The target is the catalytic domain of an L,D-transpeptidase, a family of enzymes best known for cross-linking the bacterial cell wall. The binding site spans several strands and the loops around them, and the binder is a 70-residue minibinder with three helices.

Target sequence: MTKYVNDNKIKSPTSFLLTTDLKAKQTYVFEDNKGTWKELYRWPSTIGAPVTPTITGTFHISGRKPSFGTDRYQVKHATRIKDGYYYHSVLYDPSGVRIIDDRLGEALSHGCIRLAPEHAKWIYDNILDGTTVLIH

Starting binder: QPDLSFLSEELQDNLFQMLSIMPGYENMSFEELKRQFKSALRNDGITEKPTDEQLRRAFEYELRQVEAAR

In silico complex, binder last:
Amino acid sequence: MTKYVNDNKIKSPTSFLLTTDLKAKQTYVFEDNKGTWKELYRWPSTIGAPVTPTITGTFHISGRKPSFGTDRYQVKHATRIKDGYYYHSVLYDPSGVRIIDDRLGEALSHGCIRLAPEHAKWIYDNILDGTTVLIH
Amino acid sequence: QPDLSFLSEELQDNLFQMLSIMPGYENMSFEELKRQFKSALRNDGITEKPTDEQLRRAFEYELRQVEAAR
Repeated sequence: MTKYVNDNKIKSPTSFLLTTDLKAKQTYVFEDNKGTWKELYRWPSTIGAPVTPTITGTFHISGRKPSFGTDRYQVKHATRIKDGYYYHSVLYDPSGVRIIDDRLGEALSHGCIRLAPEHAKWIYDNILDGTTVLIH
Repeated sequence: QPDLSFLSEELQDNLFQMLSIMPGYENMSFEELKRQFKSALRNDGITEKPTDEQLRRAFEYELRQVEAAR
């Protein structure tokens, strides 16, 4: 991923670039280091199931929600990629206290990208709106 | 069915949000999916109420995607 984003000169209006590799099921955080993207983090991710795939392309972060959920599940620290597609935590119970489904590195969702709780929170807290997201 | 454009963009976004966190939704009844979607809208503070006809069309569209993959 690092070679790809630098060779293709991927641009972000902020100091960060997010990427998600759908084959590897990994989300990367890159930080600008004097015009070169340096890998800061690499996180296992659950992505859309084959029939309900995560979108591919270049997007820009556009808002966030502290949580969203139903009577059965809640997710936390949702950061918007585009339309209804978010980075967010693994699944919690409806009250947001217990983790119910912590599976990562799998193709299980309806298209959102699931991360470990601390990783979803990191994006939520540190990634500014407009930051480039590349999903391929 | 071509798409979900008969729903507002806000309702479409919330449908995707709900389904993304509802493993096993393909096995749920219409009434259960409706109940869960209403809960999701309430949790997001959305007051727009889709009709039962709109919900049946939307859920049938999504379930066909899953059935086609099996």

On the target, the strands supply Lys65, Phe68, Val75, Tyr86, His88 and Arg114, while the loops supply Thr70, Asp71, Arg72, Tyr73, His110 and Cys112. Every structure and outcome here comes from a model's prediction, and none is measured in the lab. Each mutant is compared with the reference, the best design so far. Mutations are always in the binder, and the contact partners named are the target's.

The first mutant is Tyr25Ile, and predicted affinity decreases. The binder's Tyr25 lies in the loop after helix 1, resting against His110. With isoleucine, the model cannot place the binder reliably. A flat aromatic ring probably suits the histidine better than a branched aliphatic group does.

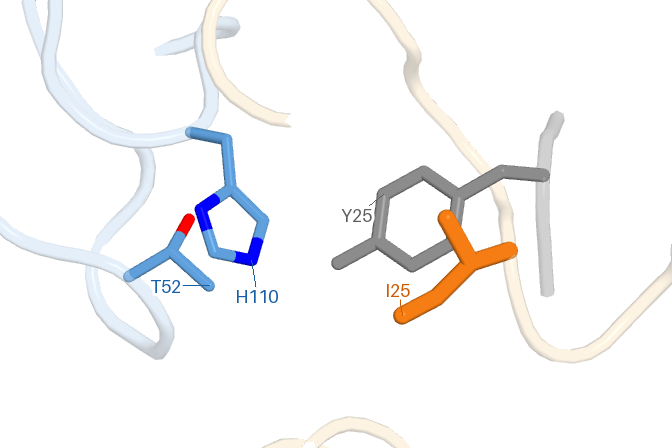
Tyr25Ile near target Thr52 and His110, with the old side chain in gray, the new one in orange and target residues in blue. In every panel, a dashed line is a polar contact in that particular model; a bond that most other predictions lack is treated as absent in the text.

Pro23Lys + Gln36Asn is far less likely to bind, by the model. The binder's Pro23, in the same loop, sits against Tyr73 and Leu91, and its Gln36, on helix 2, hydrogen-bonds to Thr70 and the Asp71 backbone. Lysine brings charge to a hydrophobic patch and asparagine shortens a polar reach. Either could matter, and no dependable pose emerges to tell them apart.

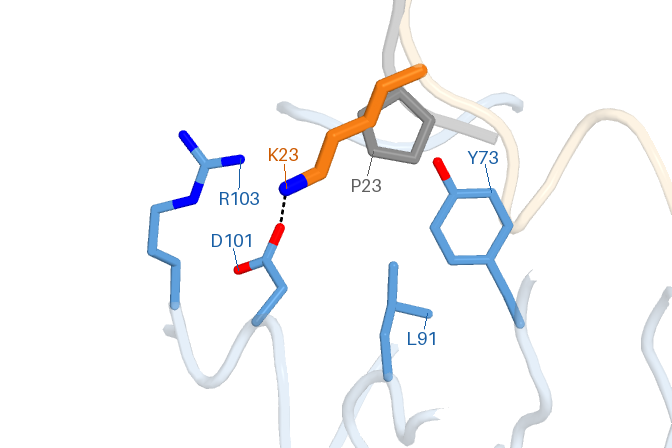
Pro23Lys with target Tyr73, Leu91, Asp101 and Arg103.

With Phe16His + Ser39Ala, predicted affinity increases. On helix 1, histidine keeps phenylalanine's contact with His110 and adds a hydrogen bond to it. On helix 2, alanine gives up serine's hydrogen bonds to Asp71 and only grazes the target. The binder's Ser20 also gains a hydrogen bond to the Cys112 backbone. A ring that can both pack and hydrogen-bond is an appealing explanation, but the two mutations share the credit. This mutant becomes the reference.

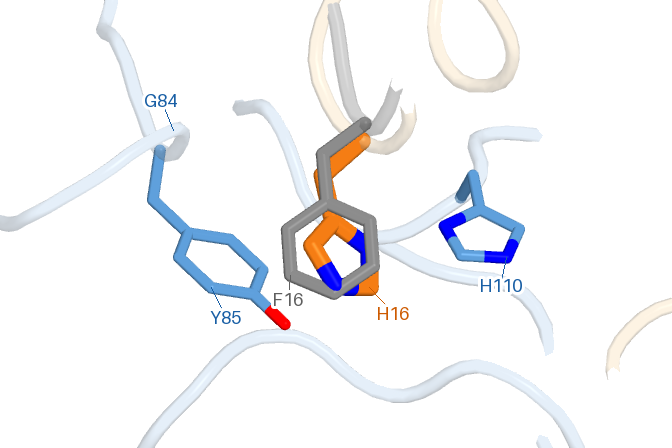
Phe16His with target Gly84, Tyr85 and His110.

Gln36Glu + Val66Pro lowers predicted affinity. Glutamate forms a salt bridge with Arg72 and hydrogen-bonds to Thr70 and the Asp71 backbone, but it also puts a negative charge beside Asp71. Proline removes a faint contact with Val51 and may distort helix 3. Repulsion, helix strain or both could outweigh the salt bridge.

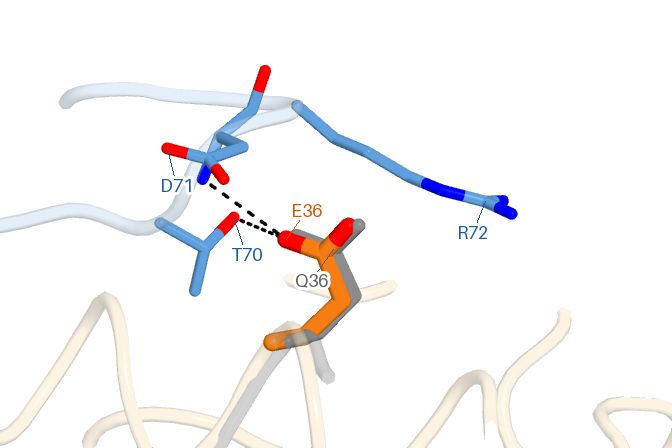
Gln36Glu with target Thr70, Asp71 and Arg72.

Pro23Met brings a large decrease in predicted affinity. Methionine still meets Tyr73 but loses Leu91, and the binder's Ser20 loses its contact with His110 and its bond to the Cys112 backbone. Hydrophobicity alone seems insufficient here: proline's rigid ring may hold the loop in a shape that also seats its neighbors.

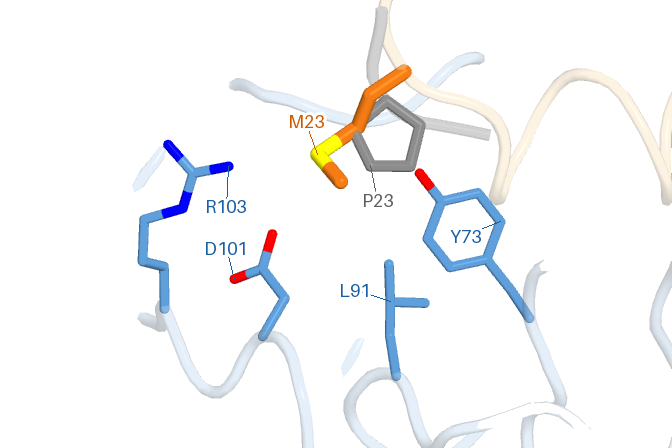
Pro23Met with target Tyr73, Leu91, Asp101 and Arg103.

Gln36Leu makes binding much less likely in the model. Leucine cannot reproduce glutamine's hydrogen bond to the Asp71 backbone, and the binder's placement becomes uncertain. This polar target loop appears to need a hydrogen-bonding partner.

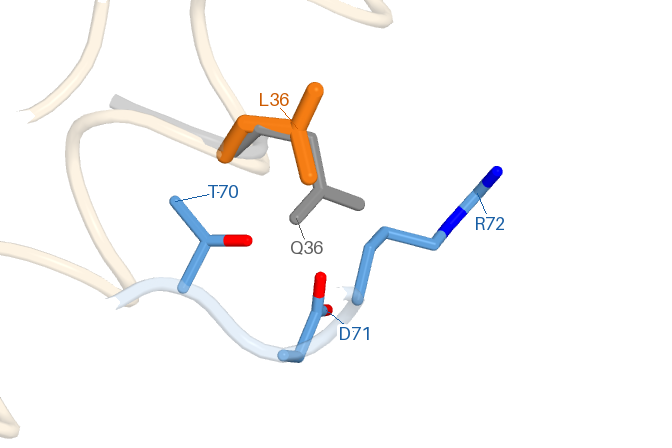
Gln36Leu with target Thr70, Asp71 and Arg72.

For Leu19Ser + Arg42Asn, predicted affinity falls steeply. The binder's Leu19, on helix 1, leans on His110, whereas its Arg42, on helix 2, only brushes Asp71. Losing leucine's nonpolar surface is a plausible cause, though the paired mutations and the lack of a trustworthy pose leave that open.

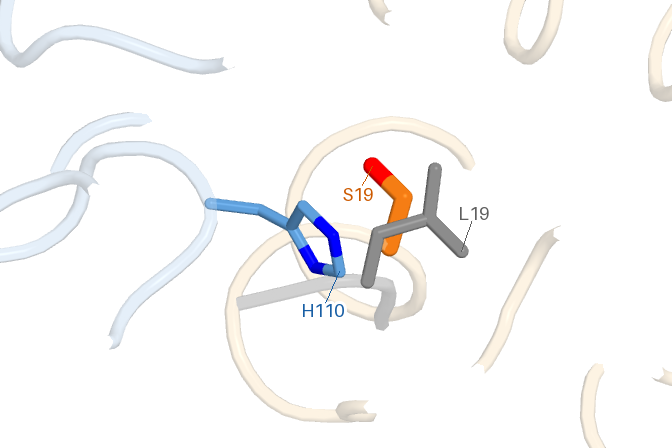
Leu19Ser with target His110.

Asp13Asn leaves predicted affinity about the same. Asparagine keeps this helix 1 position against Asp83 and Gly84 and removes the like-charge pairing with Asp83. That repulsion apparently costs little, and the reference keeps its aspartate.

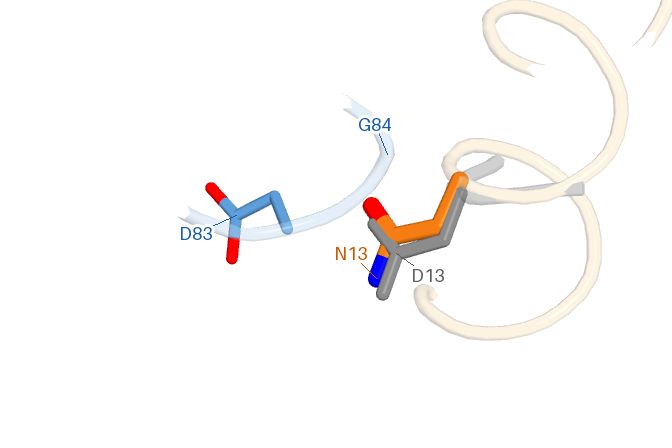
Asp13Asn with target Asp83 and Gly84.

With Gln17Phe, predicted affinity increases greatly. Glutamine on helix 1 hydrogen-bonds to Lys65 and touches Phe68 and Tyr86. Phenylalanine gives up the bond but stays against those residues and also reaches Val75, Ala78, His88 and Cys112. The ring seems to fill a largely hydrophobic pocket that glutamine only partly occupies. The binder's His16 gains a hydrogen bond to the Gly84 backbone as well. This is the new reference, carrying His16, Phe17 and Ala39.

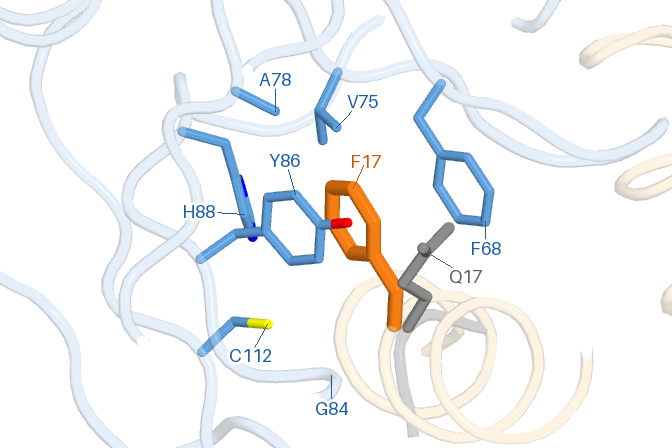
Gln17Phe among target Phe68, Val75, Ala78, Tyr86, His88 and Cys112.

Phe17Tyr + Ala40Val is much less likely to bind, according to the model, which finds no convincing arrangement for the complex. Tyrosine adds a hydroxyl to the ring in the pocket, and valine enlarges a helix 2 side chain that already touches Phe68. Either might crowd a close fit.

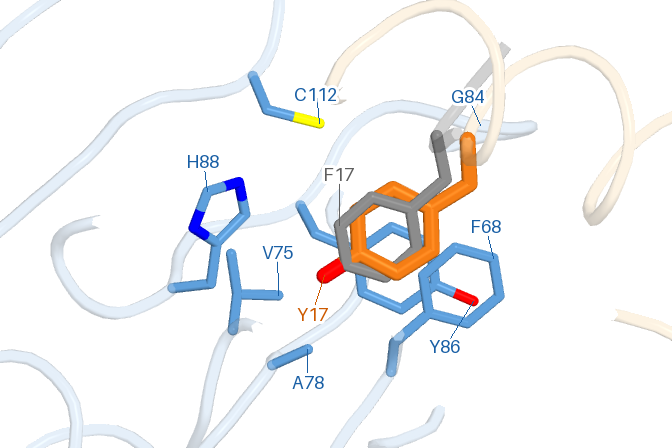
Phe17Tyr among target Phe68, Val75, Ala78, Tyr86, His88 and Cys112.

Ala39Leu + Glu62Gln sharply reduces predicted affinity. Leucine shifts the contact at binder position 39 from Thr70 to Asp71, setting a greasy group against a charge. On helix 3, glutamine loses glutamate's hydrogen bond to His110. The binder's Ser20 also loses its bonds to the His110 and Gly111 backbone, so the disturbance spreads, whichever mutation starts it.

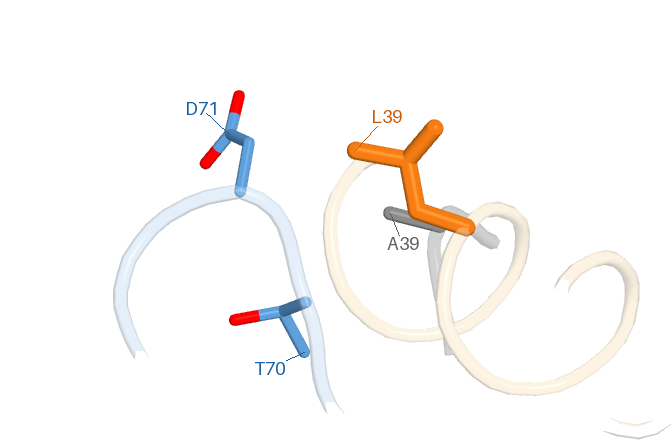
Ala39Leu with target Thr70 and Asp71.

Predicted affinity drops a long way with Phe17Gln + Gln36Glu. Glutamine at binder position 17 recovers the hydrogen bond to Lys65 but withdraws from Val75, Ala78, His88 and Cys112. Glutamate again pairs with Arg72 while sitting near Asp71. Given the effect of Gln17Phe alone, the underfilled pocket probably explains much of the loss.

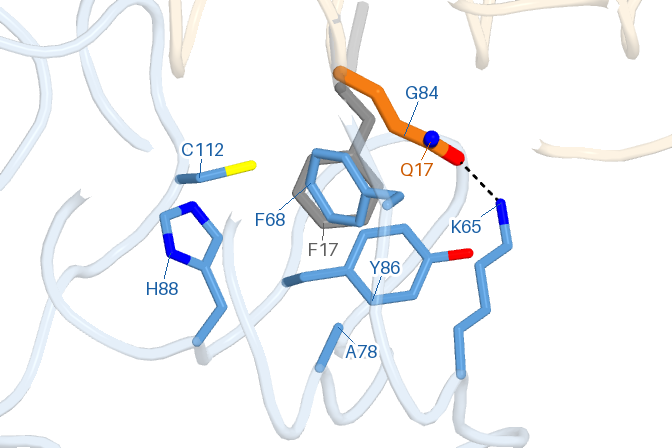
Phe17Gln with target Lys65, Phe68, Tyr86, His88 and Cys112.

Val66Thr is far less likely to bind, by the model. Both side chains on helix 3 only skim Val51 and Thr52, and threonine also skims His110. Elsewhere, the binder's Ser20 loses its bond to the Gly111 backbone and its Ile21 slips off His88. The local contacts do not explain so large an effect.

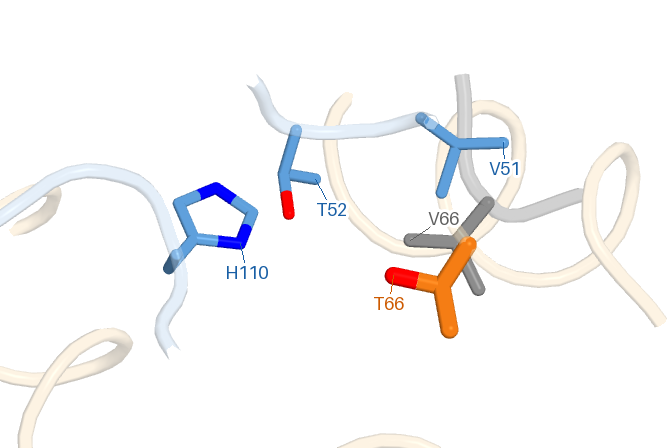
Val66Thr with target Val51, Thr52 and His110.

Ser20Met + Arg42Lys causes a large fall in predicted affinity. The binder's Ser20, on helix 1, hydrogen-bonds to the backbone of His110, Gly111 and Cys112, and its own backbone bonds to Arg114. Methionine lies against Tyr85, His110 and Cys112 but makes none of those bonds. Lysine loses only a marginal contact with Asp71. The missing serine network is the likelier cause, although it is not tested alone.

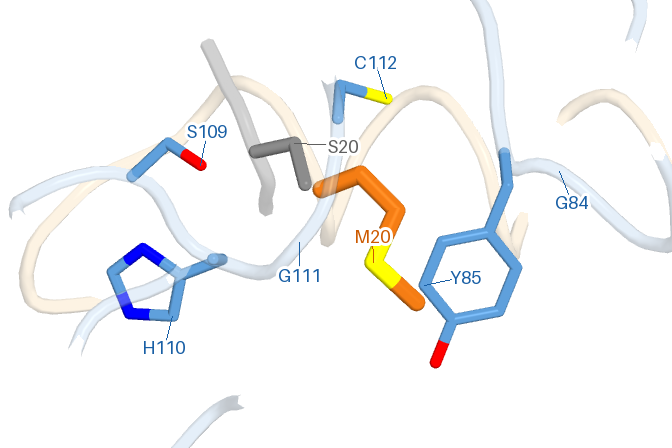
Ser20Met with target Tyr85, His110, Gly111 and Cys112.

With Met28Phe + Ala39Pro, the model rates binding as much less likely. Phenylalanine in the binder's loop lies along Arg72, as methionine does. Proline loses alanine's contact with Thr70, and the binder's Asn43 no longer bonds to the Gly69 backbone. Proline may bend helix 2, though the bulkier ring could also contribute.

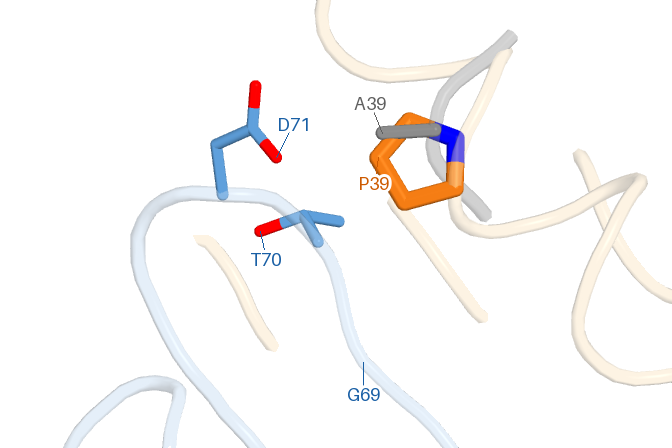
Ala39Pro with target Gly69, Thr70 and Asp71.

Pro23Gln + Met28Asp decreases predicted affinity greatly. Glutamine trades proline's packing against Tyr73 and Leu91 for a hydrogen bond to Asp101, and aspartate trades methionine's packing against Arg72 for a salt bridge. The binder's His16 also loses its bonds to the Gly84 and His110 backbone. The new polar links apparently cannot repay the lost nonpolar contact and loop rigidity.

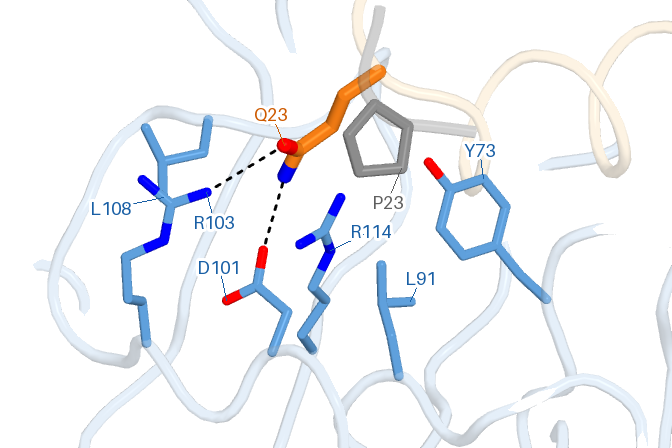
Pro23Gln with target Tyr73, Leu91 and Asp101.

Leu19Gln + Ile21Glu is far less likely to bind in the prediction. Glutamine loses leucine's packing against His110, leaving a hydrogen bond from the binder's backbone. At the end of helix 1, isoleucine nestles among Phe68, Val75, His88 and Leu91. Glutamate instead bonds to His88 and forms a salt bridge with Arg114, abandoning Phe68, Val75 and Leu91. Partly burying a charge is probably costly, but both mutations remove hydrophobic contact.

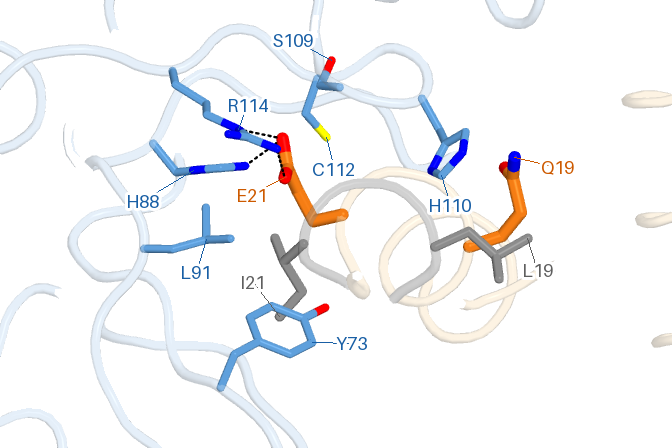
Leu19Gln + Ile21Glu with target His88, Leu91, His110 and Arg114.

The best design overall is Phe16His + Gln17Phe + Ser39Ala. Its predicted affinity is far higher than that of the starting binder, and the model is confident about its interface.

Final binder: QPDLSFLSEELQDNLHFMLSIMPGYENMSFEELKRQFKAALRNDGITEKPTDEQLRRAFEYELRQVEAAR

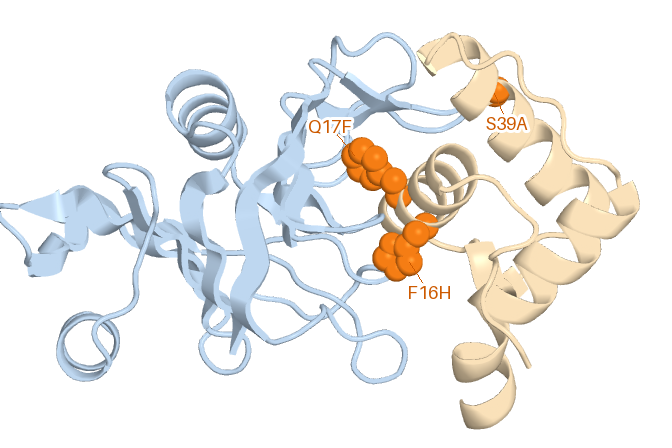
The final complex, with the target in pale blue, the binder in pale orange and the side chains that differ from the start as orange spheres.

For this target, the predictions favor a hydrophobic center on binder helix 1. Phenylalanine at position 17, the clearest single gain, fills the pocket around the target's Phe68, Val75, Tyr86 and His88, with the binder's Ile21 alongside. The following binder loop does best with a rigid Pro23 against the target's Tyr73 and Leu91, and an aromatic Tyr25 against its His110.

Around that center, the model prefers well-placed hydrogen bonds. The binder's Gln36 serves the target's Thr70 and Asp71, while a small Ser20 bonds to the target backbone from His110 to Cys112. The binder's His16, nonpolar Leu19 and Glu62 also surround His110, and small alanines fit at 39 and 40. Apart from Gln36, the evidence for these choices comes from paired mutations. Position 13 accepts aspartate or asparagine, while Val66 is best kept despite its light contact.

The predictions argue against replacing Pro23, making position 36 nonpolar, or putting prolines inside the helices. They also discourage trading hydrophobic packing for polar contacts, since no mutant that adds a salt bridge at a mutated position improves on its reference.